# Fitting a nanobody to a helix and sheet on acylphosphatase

Burying an oily side chain is usually rewarding, while burying a charge or a backbone polar group costs energy unless it finds a partner. This site on acylphosphatase from Aminomonas paucivorans poses both problems at once: a helix lies beside a beta sheet, and hydrophobic and charged residues are interspersed across the two.

Target sequence: MDRKRPEPQLLCRRFLVEGRVQGVGFRRAGAEMARGLGLDGWIRNRGDRVEVLVQGAPEAVGAFARWLAQGPPWARVGCVKTWEEHPVPSGFCILPSVEEEDG

Starting nanobody: QVQLVESGGSLVQPGGSLRLSCAASGRTPEIFAVGWFRQAPGKEREFVAAIDWIDSSTNYADSAKGRFTLSRDNTKNTVYLQMNSLKPDDTAVYYCAAQAALGDPTRLENYDYWGQGTQVTVSS

A model of the two together, with the target as the first chain:
Amino acid sequence: MDRKRPEPQLLCRRFLVEGRVQGVGFRRAGAEMARGLGLDGWIRNRGDRVEVLVQGAPEAVGAFARWLAQGPPWARVGCVKTWEEHPVPSGFCILPSVEEEDG
Amino acid sequence: QVQLVESGGSLVQPGGSLRLSCAASGRTPEIFAVGWFRQAPGKEREFVAAIDWIDSSTNYADSAKGRFTLSRDNTKNTVYLQMNSLKPDDTAVYYCAAQAALGDPTRLENYDYWGQGTQVTVSS
């Protein structure tokens, strides 16, 4: 009946999350959310911020972005910035923390 | 560094239709939403409609629901506001705006870039 299947479009986007976002379980919560939405990518601390890349269907990436505005219960998310990125392999990982360059 | 240019504003009769365009250029992959706002003489600027730049989901003010349709042409980074069943109360300058940081797309204070506006006049 409703046999139209849209051609899959994968988005790959990086987000940088500022605020009180470390020491509150953000990376674990983000990984759980991304996997629940079927997203590929990674999440890590970058200096005092959280950096996350997700790849998947537009609806899943959009839902993930809206979740970032809230974060886990003890987070206080201030600003979220975003960029397009090139595609990545399947799977979702928590990566080692990296240092932020000043400036 | 996003530039927005509106076009398509015109004089139309009540019950008529009009399509507004907003051409976005610059760092458009870095925005979260594009919205339309309007301001009638002597009134505050008010939300009309917004489209999410990631998943293209739309949000409409109550005054626009059922009459206005917001869409996006991804190949041109252009947003269209199709306005049907126009009423004199729709007379206003219509502004296109873009969000550079995540926030409620219905709030004008969450928009960082603004176009110059295009006049829509609905009159017999």

All structures and binding outcomes here come from computation, and none has been measured. Residues are numbered sequentially along each chain, without an antibody numbering scheme. Each round makes one swap in the nanobody's binding loops (CDR1, CDR2 or CDR3) and compares it with the incumbent, the best design so far.

## The strands and the neighboring helix

Round 1. What follows from changing proline 29 to asparagine in CDR1?

Result: Predicted binding is improved, and this design becomes the incumbent. Pro29 rests against target Glu84 and hydrogen bonds through its backbone to target Arg13. Asn29 keeps both contacts and adds a backbone-to-backbone hydrogen bond with Glu84. Asparagine has the backbone NH that proline lacks and tolerates unusual backbone angles, which may let the loop settle against the strand.

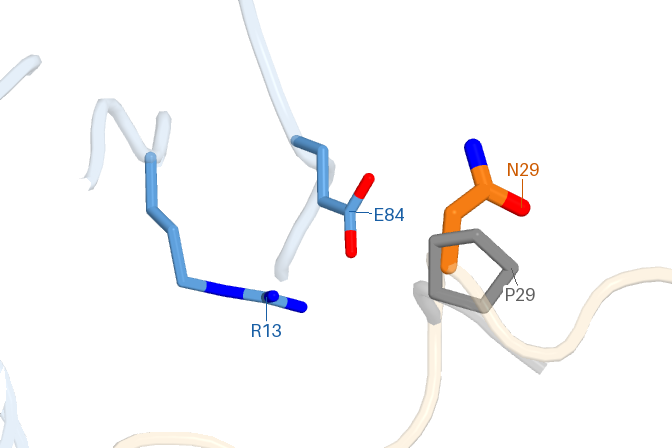
Proline 29 to asparagine near target Arg13 and Glu84, with the old side chain gray, the new one orange and target residues blue. Here and below, any dashes link polar atoms that lie close in one sampled model; some don't hold up in repeat predictions, and the text doesn't count them.

Round 2. How does the design fare with isoleucine 54 to phenylalanine in CDR2?

Result: Predicted binding is much weaker, so Ile54 stays. Isoleucine nestles between Arg13 and Phe15 on the target's sheet and Val61 and Gly62 on its helix. With phenylalanine, no reliable binding arrangement emerges. The rigid ring is plausibly the wrong size or shape for this space.

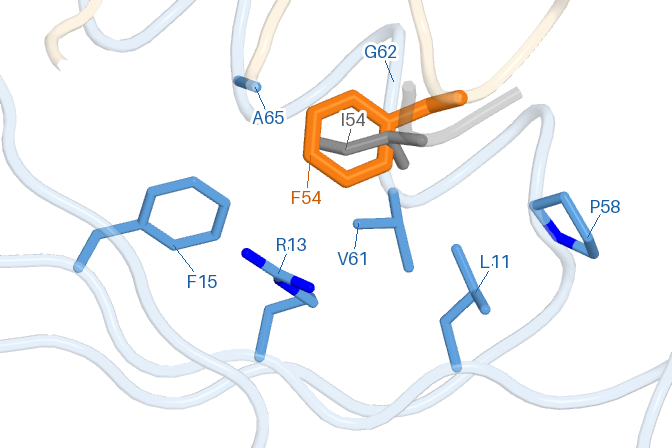
Isoleucine 54 to phenylalanine, with target Arg13, Phe15, Val61 and Gly62.

Round 3. What is the effect of alanine 100 to valine in CDR3?

Result: The swap is predicted to impair binding severely and is dropped. Both residues only graze target Val80 and Lys81, so the contacts do not explain the loss. A branched side chain might disturb the loop's own shape.

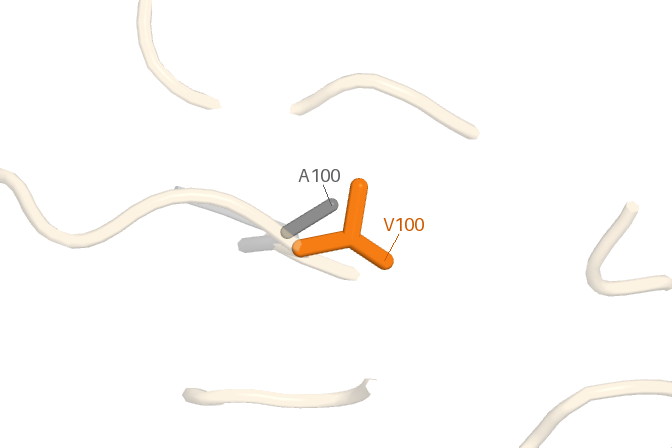
Alanine 100 to valine, with no target residue near enough to draw.

Round 4. Also in CDR3, what comes of leucine 102 to serine?

Result: This is computed to be highly unfavorable, and Leu102 remains. Leucine lies against target Leu68, Ala69 and Val80 while its backbone pairs with that of Val80. Serine keeps the Val80 contacts but reaches neither helix residue, and binder Asn29 loses its backbone bond to target Glu84. A small polar group probably leaves this hydrophobic patch poorly covered.

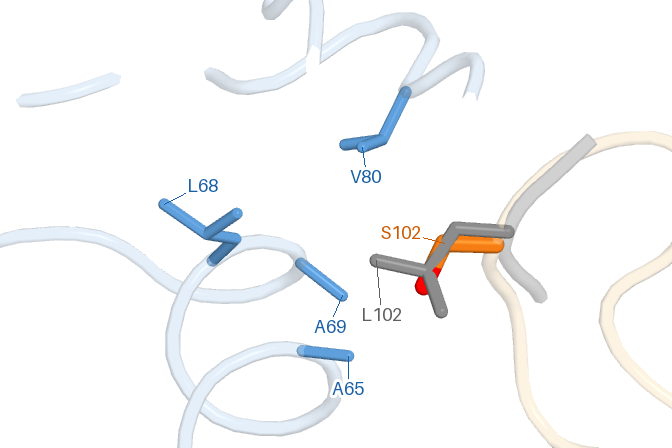
Leucine 102 to serine, with target Ala65, Leu68, Ala69 and Val80.

## The face of the helix

Round 5. What does serine 57 to arginine do in CDR2?

Result: Predicted binding is stronger, and Arg57 joins Asn29 in the incumbent. Serine hardly reaches target Arg66, whereas arginine packs against it despite their shared positive charge. Arginines can stack their flat ends, and binder Asp52 and Asp55, both salt-bridged to Arg66, may offset the repulsion.

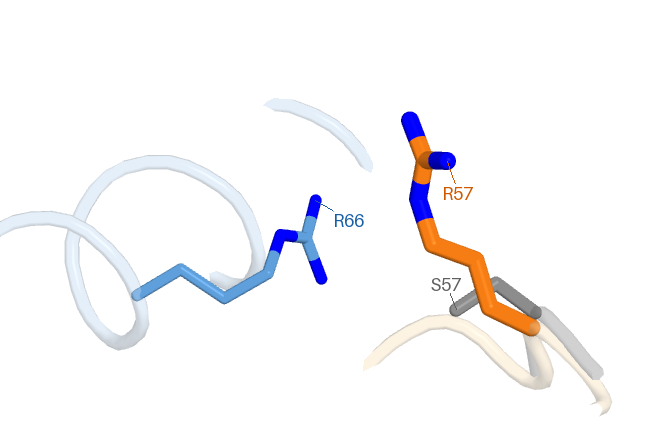
Serine 57 to arginine beside target Arg66.

Round 6. How does leucine 102 to isoleucine compare?

Result: Predicted binding is reduced, so leucine is kept. Ile102 retains the packing and backbone bond with target Val80 but trades Leu68 and Ala69 for Phe15 and Ala65. In CDR1, Asn29 loses its bond to target Arg13, while Glu30 and Phe32 lose contact with target Trp83 and Phe15, respectively. Moving the branch point seems to shift how the whole binder sits.

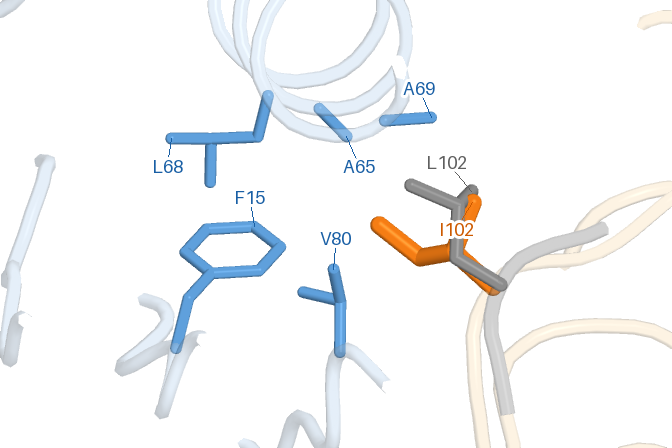
Leucine 102 to isoleucine, with target Phe15, Ala65, Leu68, Ala69 and Val80.

Round 7. What happens with aspartate 55 to asparagine in CDR2?

Result: Predicted binding is greatly reduced, and the incumbent stands. Asp55 touches target Pro58 and Gly62 and forms a salt bridge with Arg66. Asn55 keeps only the Pro58 contact, and binder Arg57 no longer packs on Arg66. Since the two side chains are similar in shape, the negative charge is probably what matters.

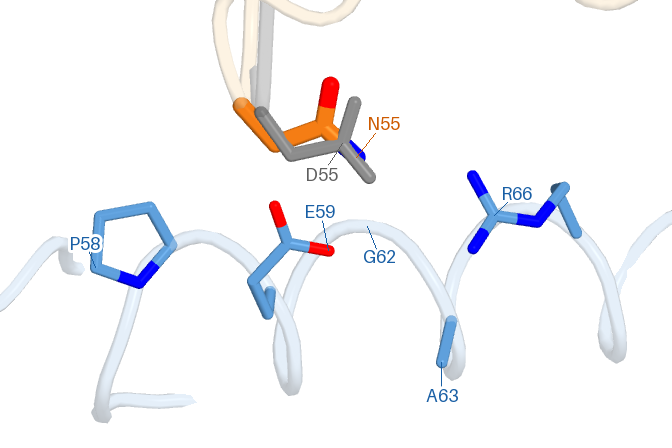
Aspartate 55 to asparagine, with target Pro58, Gly62 and Arg66.

## Along the sheet's edge

Round 8. Where does glutamate 30 to leucine in CDR1 lead?

Result: The swap is predicted to be harmful and is set aside. Either residue packs on target Trp83. With leucine, binder Ala100 gains a backbone bond to target Thr82, and binder Leu102 reaches target Ala65. However, binder Asn29 loses its bond to target Arg13, and binder Phe32 loses target Phe15 and Val80. The CDR1 losses may outweigh the CDR3 gains.

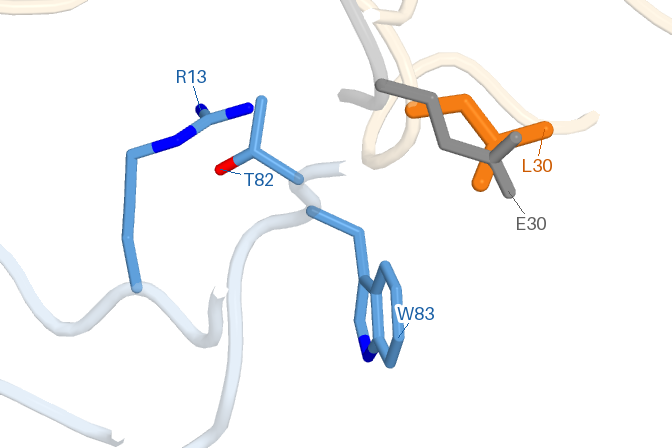
Glutamate 30 to leucine, with target Arg13, Thr82 and Trp83.

Round 9. What about alanine 101 to asparagine in CDR3?

Result: Predicted binding is essentially unchanged, and the incumbent keeps Ala101. Alanine only brushes target Cys79, Val80 and Lys81. Asparagine packs on Cys79, while binder Asn29 loses its backbone bond to target Glu84. These changes may cancel, or neither may count for much alone.

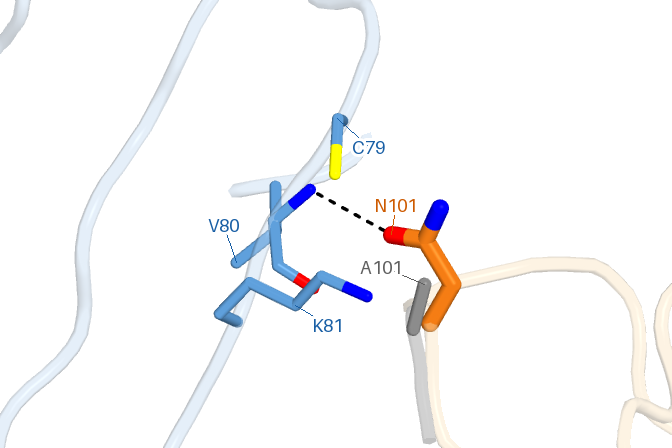
Alanine 101 to asparagine, with target Cys79, Val80 and Lys81.

## CDR2 against the helix

Round 10. What is the outcome of isoleucine 54 to valine?

Result: Predicted binding is far weaker, and valine is rejected. Isoleucine's contacts with target Arg13, Phe15, Val61 and Gly62 give way to a complex that cannot be modelled with confidence. Valine is just one carbon smaller, so together with round 2 this suggests a space that must be filled precisely.

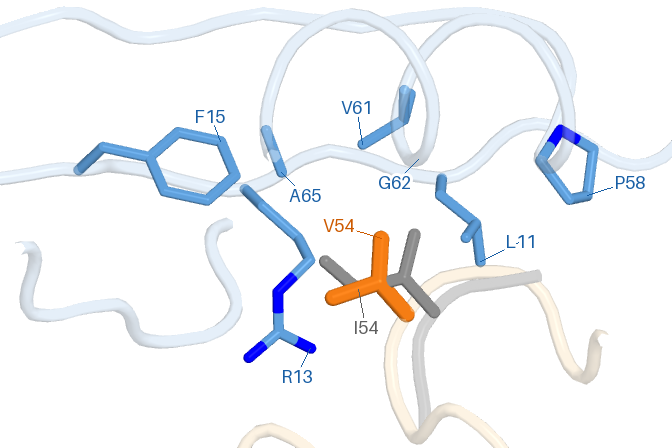
Isoleucine 54 to valine, with target Arg13, Phe15, Val61 and Gly62.

Round 11. How does arginine 57 to valine turn out?

Result: It is computed to be very unfavorable, so Arg57 stays. Valine removes the close pairing of like charges but, like the original serine, scarcely contacts target Arg66. Reaching that residue appears to be worth more than avoiding the repulsion.

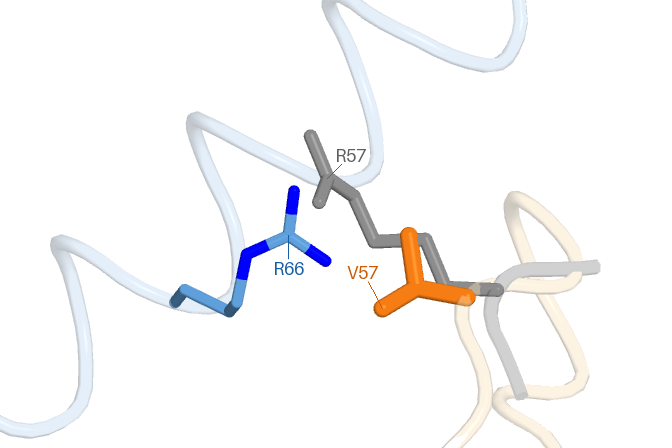
Arginine 57 to valine beside target Arg66.

Round 12. What follows from isoleucine 54 to glutamine?

Result: The swap is predicted to impair binding greatly, and Ile54 again remains. The variant has no dependable pose from which to read contacts. A polar amide is probably ill suited to the space by target Phe15 and Val61, where it would shed water with few partners available.

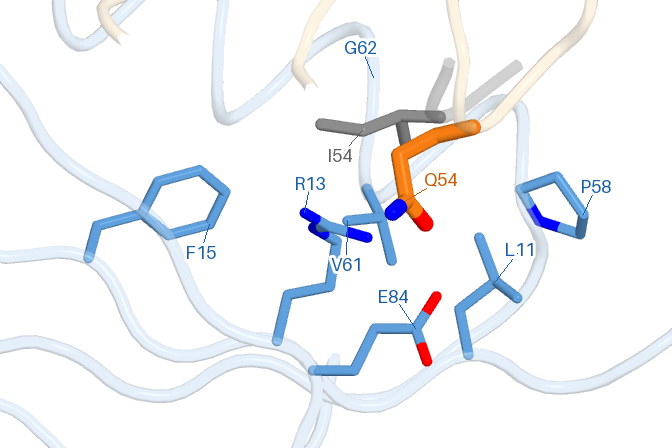
Isoleucine 54 to glutamine, laid onto the earlier design's pose, with target Arg13, Phe15, Val61 and Gly62.

Round 13. What does aspartate 55 to tyrosine bring?

Result: Predicted binding is sharply reduced, so aspartate is retained. The binder's position becomes uncertain. Like asparagine, tyrosine cannot form the salt bridge with target Arg66, and its ring may also crowd the helix near Pro58 and Gly62.

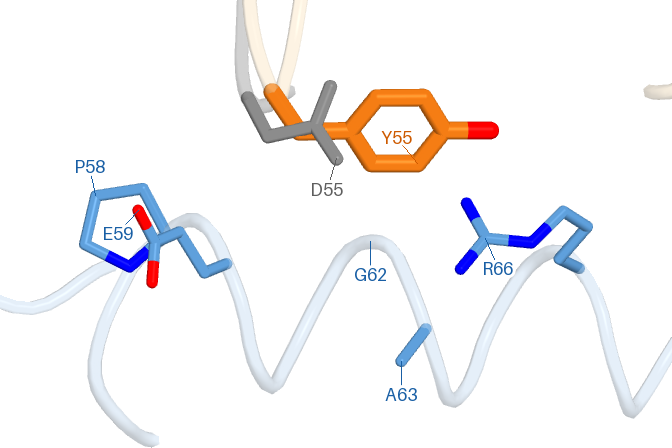
Aspartate 55 to tyrosine, with target Pro58, Gly62 and Arg66.

## CDR1 and CDR3 on the strands

Round 14. How does the design respond to asparagine 29 to tyrosine?

Result: This is predicted to be very harmful and is discarded. Asn29 makes backbone bonds with target Arg13 and Glu84, whereas the tyrosine variant yields no trustworthy arrangement. The large ring may prevent the loop from lying close to the strand.

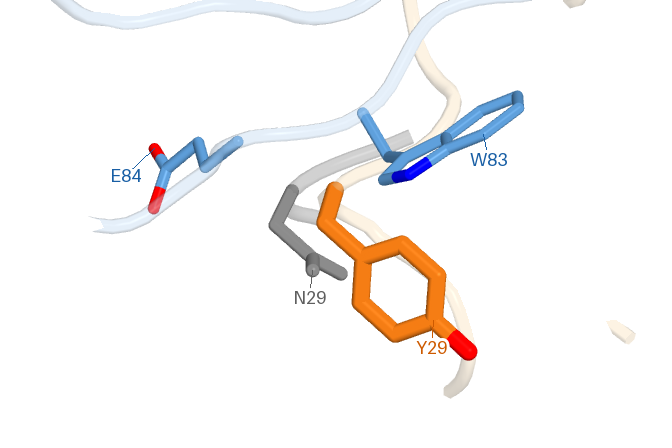
Asparagine 29 to tyrosine, with target Trp83 and Glu84.

Round 15. And asparagine 29 to isoleucine?

Result: Predicted binding is much weaker, leaving Asn29 in place. Ile29 keeps the bond to target Arg13 and packs on Trp83 and Glu84, but the backbone pairing with Glu84 disappears, and binder Glu30 loses Trp83. An available backbone NH is evidently not enough; asparagine's compactness and backbone preferences probably matter too.

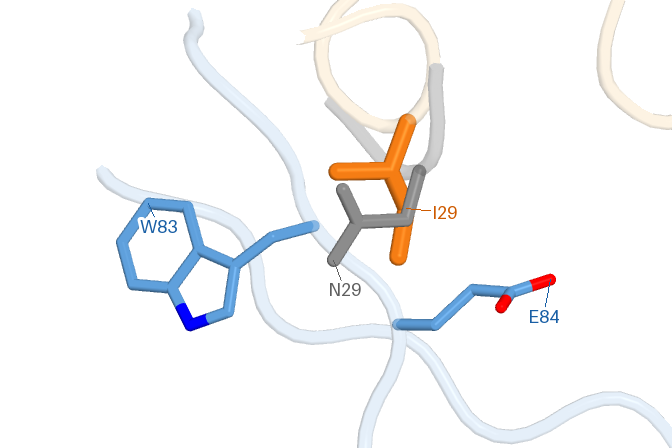
Asparagine 29 to isoleucine, with target Trp83 and Glu84.

Round 16. What is the effect of alanine 101 to lysine?

Result: The swap is predicted to be harmless but no real help, so the incumbent holds. Lysine, like asparagine, replaces alanine's glancing contacts with packing on target Cys79. Tolerance of such different side chains suggests that this position points largely toward solvent.

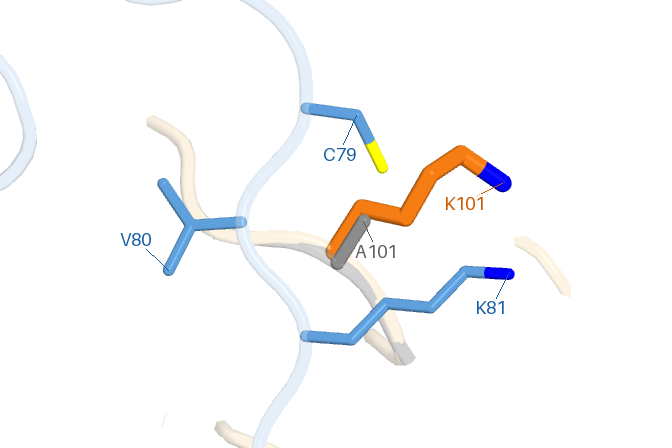
Alanine 101 to lysine, with target Cys79, Val80 and Lys81.

Round 17. What comes of isoleucine 31 to tyrosine in CDR1?

Result: Predicted binding is improved, and the incumbent now carries Asn29, Tyr31 and Arg57. Ile31 only skims target Arg13 and Thr82, while Tyr31 hydrogen bonds to Arg13 through its backbone. The ring itself makes no direct contact with the target, so it may act by adjusting the loop's shape.

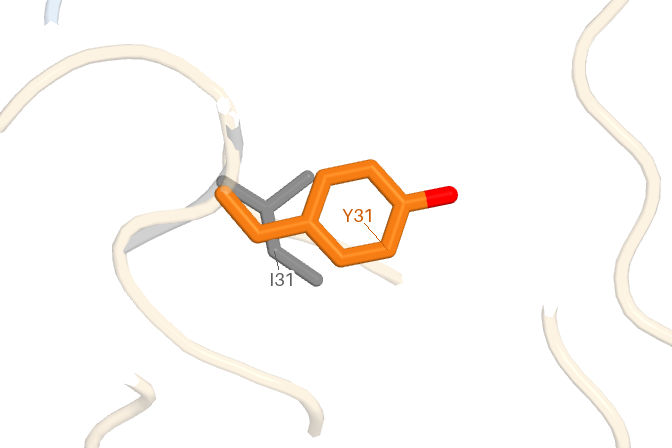
Isoleucine 31 to tyrosine, with no target residue near enough to draw.

Round 18. What happens with phenylalanine 32 to tyrosine in CDR1?

Result: The swap is computed to be strongly unfavorable, and Phe32 stays. Both rings pack against target Phe15, Val80, Lys81 and Thr82. Tyrosine adds a hydrogen bond to the Val80 backbone, while binder Ala101 loses a contact with Lys81. The new bond may not repay the cost of burying a hydroxyl in a snug space.

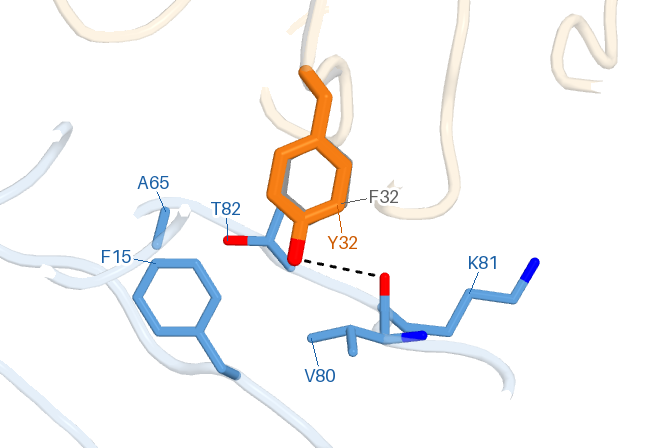
Phenylalanine 32 to tyrosine, with target Phe15, Val80, Lys81 and Thr82.

Round 19. With Tyr31 present, how does glutamate 30 to leucine fare?

Result: Predicted binding is weaker, as in round 8, so Glu30 is kept. Both residues again lie against target Trp83, and this time the contacts offer no explanation.

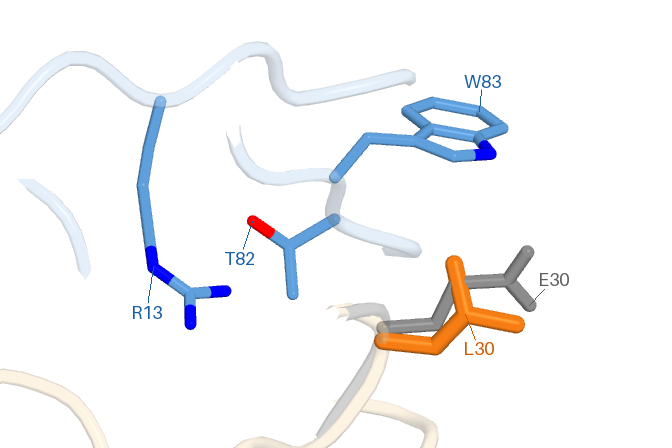
Glutamate 30 to leucine in the Tyr31 design, with target Arg13, Thr82 and Trp83.

## What this target wants from a binder

The best design is that of round 17, combining proline 29 to asparagine, serine 57 to arginine and isoleucine 31 to tyrosine. Its predicted binding is much stronger than the starting nanobody's, and its interface is modelled with confidence.

Final nanobody: QVQLVESGGSLVQPGGSLRLSCAASGRTNEYFAVGWFRQAPGKEREFVAAIDWIDSRTNYADSAKGRFTLSRDNTKNTVYLQMNSLKPDDTAVYYCAAQAALGDPTRLENYDYWGQGTQVTVSS

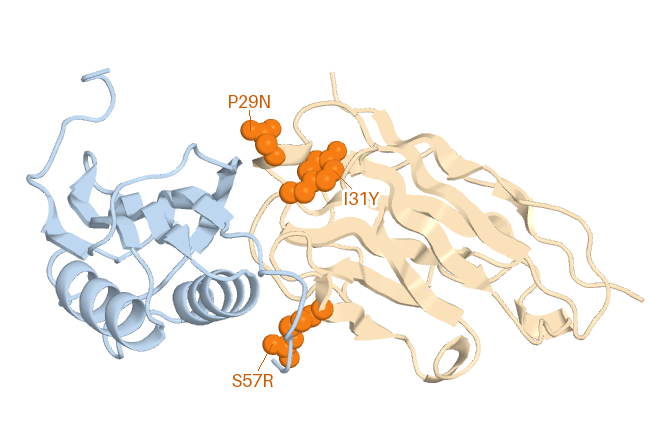
The final complex, with the target pale blue, the binder pale orange and side chains that differ from the start as orange spheres.

The predictions favor three closely fitted hydrophobic side chains on the binder. Phe32 lies against target Phe15 and the strand from Val80 to Thr82, Ile54 sits between sheet and helix, and Leu102 covers target Leu68, Ala69 and Val80. Even near relatives are predicted to bind less well at these positions.

Around target Arg66, they favor a negative charge at binder position 55 and arginine's long reach at 57. Binder Asp52 supplies another salt bridge, though it is never varied.

Along the strands, they favor backbone hydrogen bonds, which in the final design link binder Asn29 to target Glu84, Tyr31 to Arg13, and Leu102 to Val80. Glutamate is preferred over leucine at binder position 30, while position 101 accepts alanine, asparagine or lysine.

The changes the predictions argue against are resizing or adding polar groups to the three hydrophobic anchors, removing the charge at 55, placing a bulky hydrophobic residue at 29, and putting valine at 57 or 100.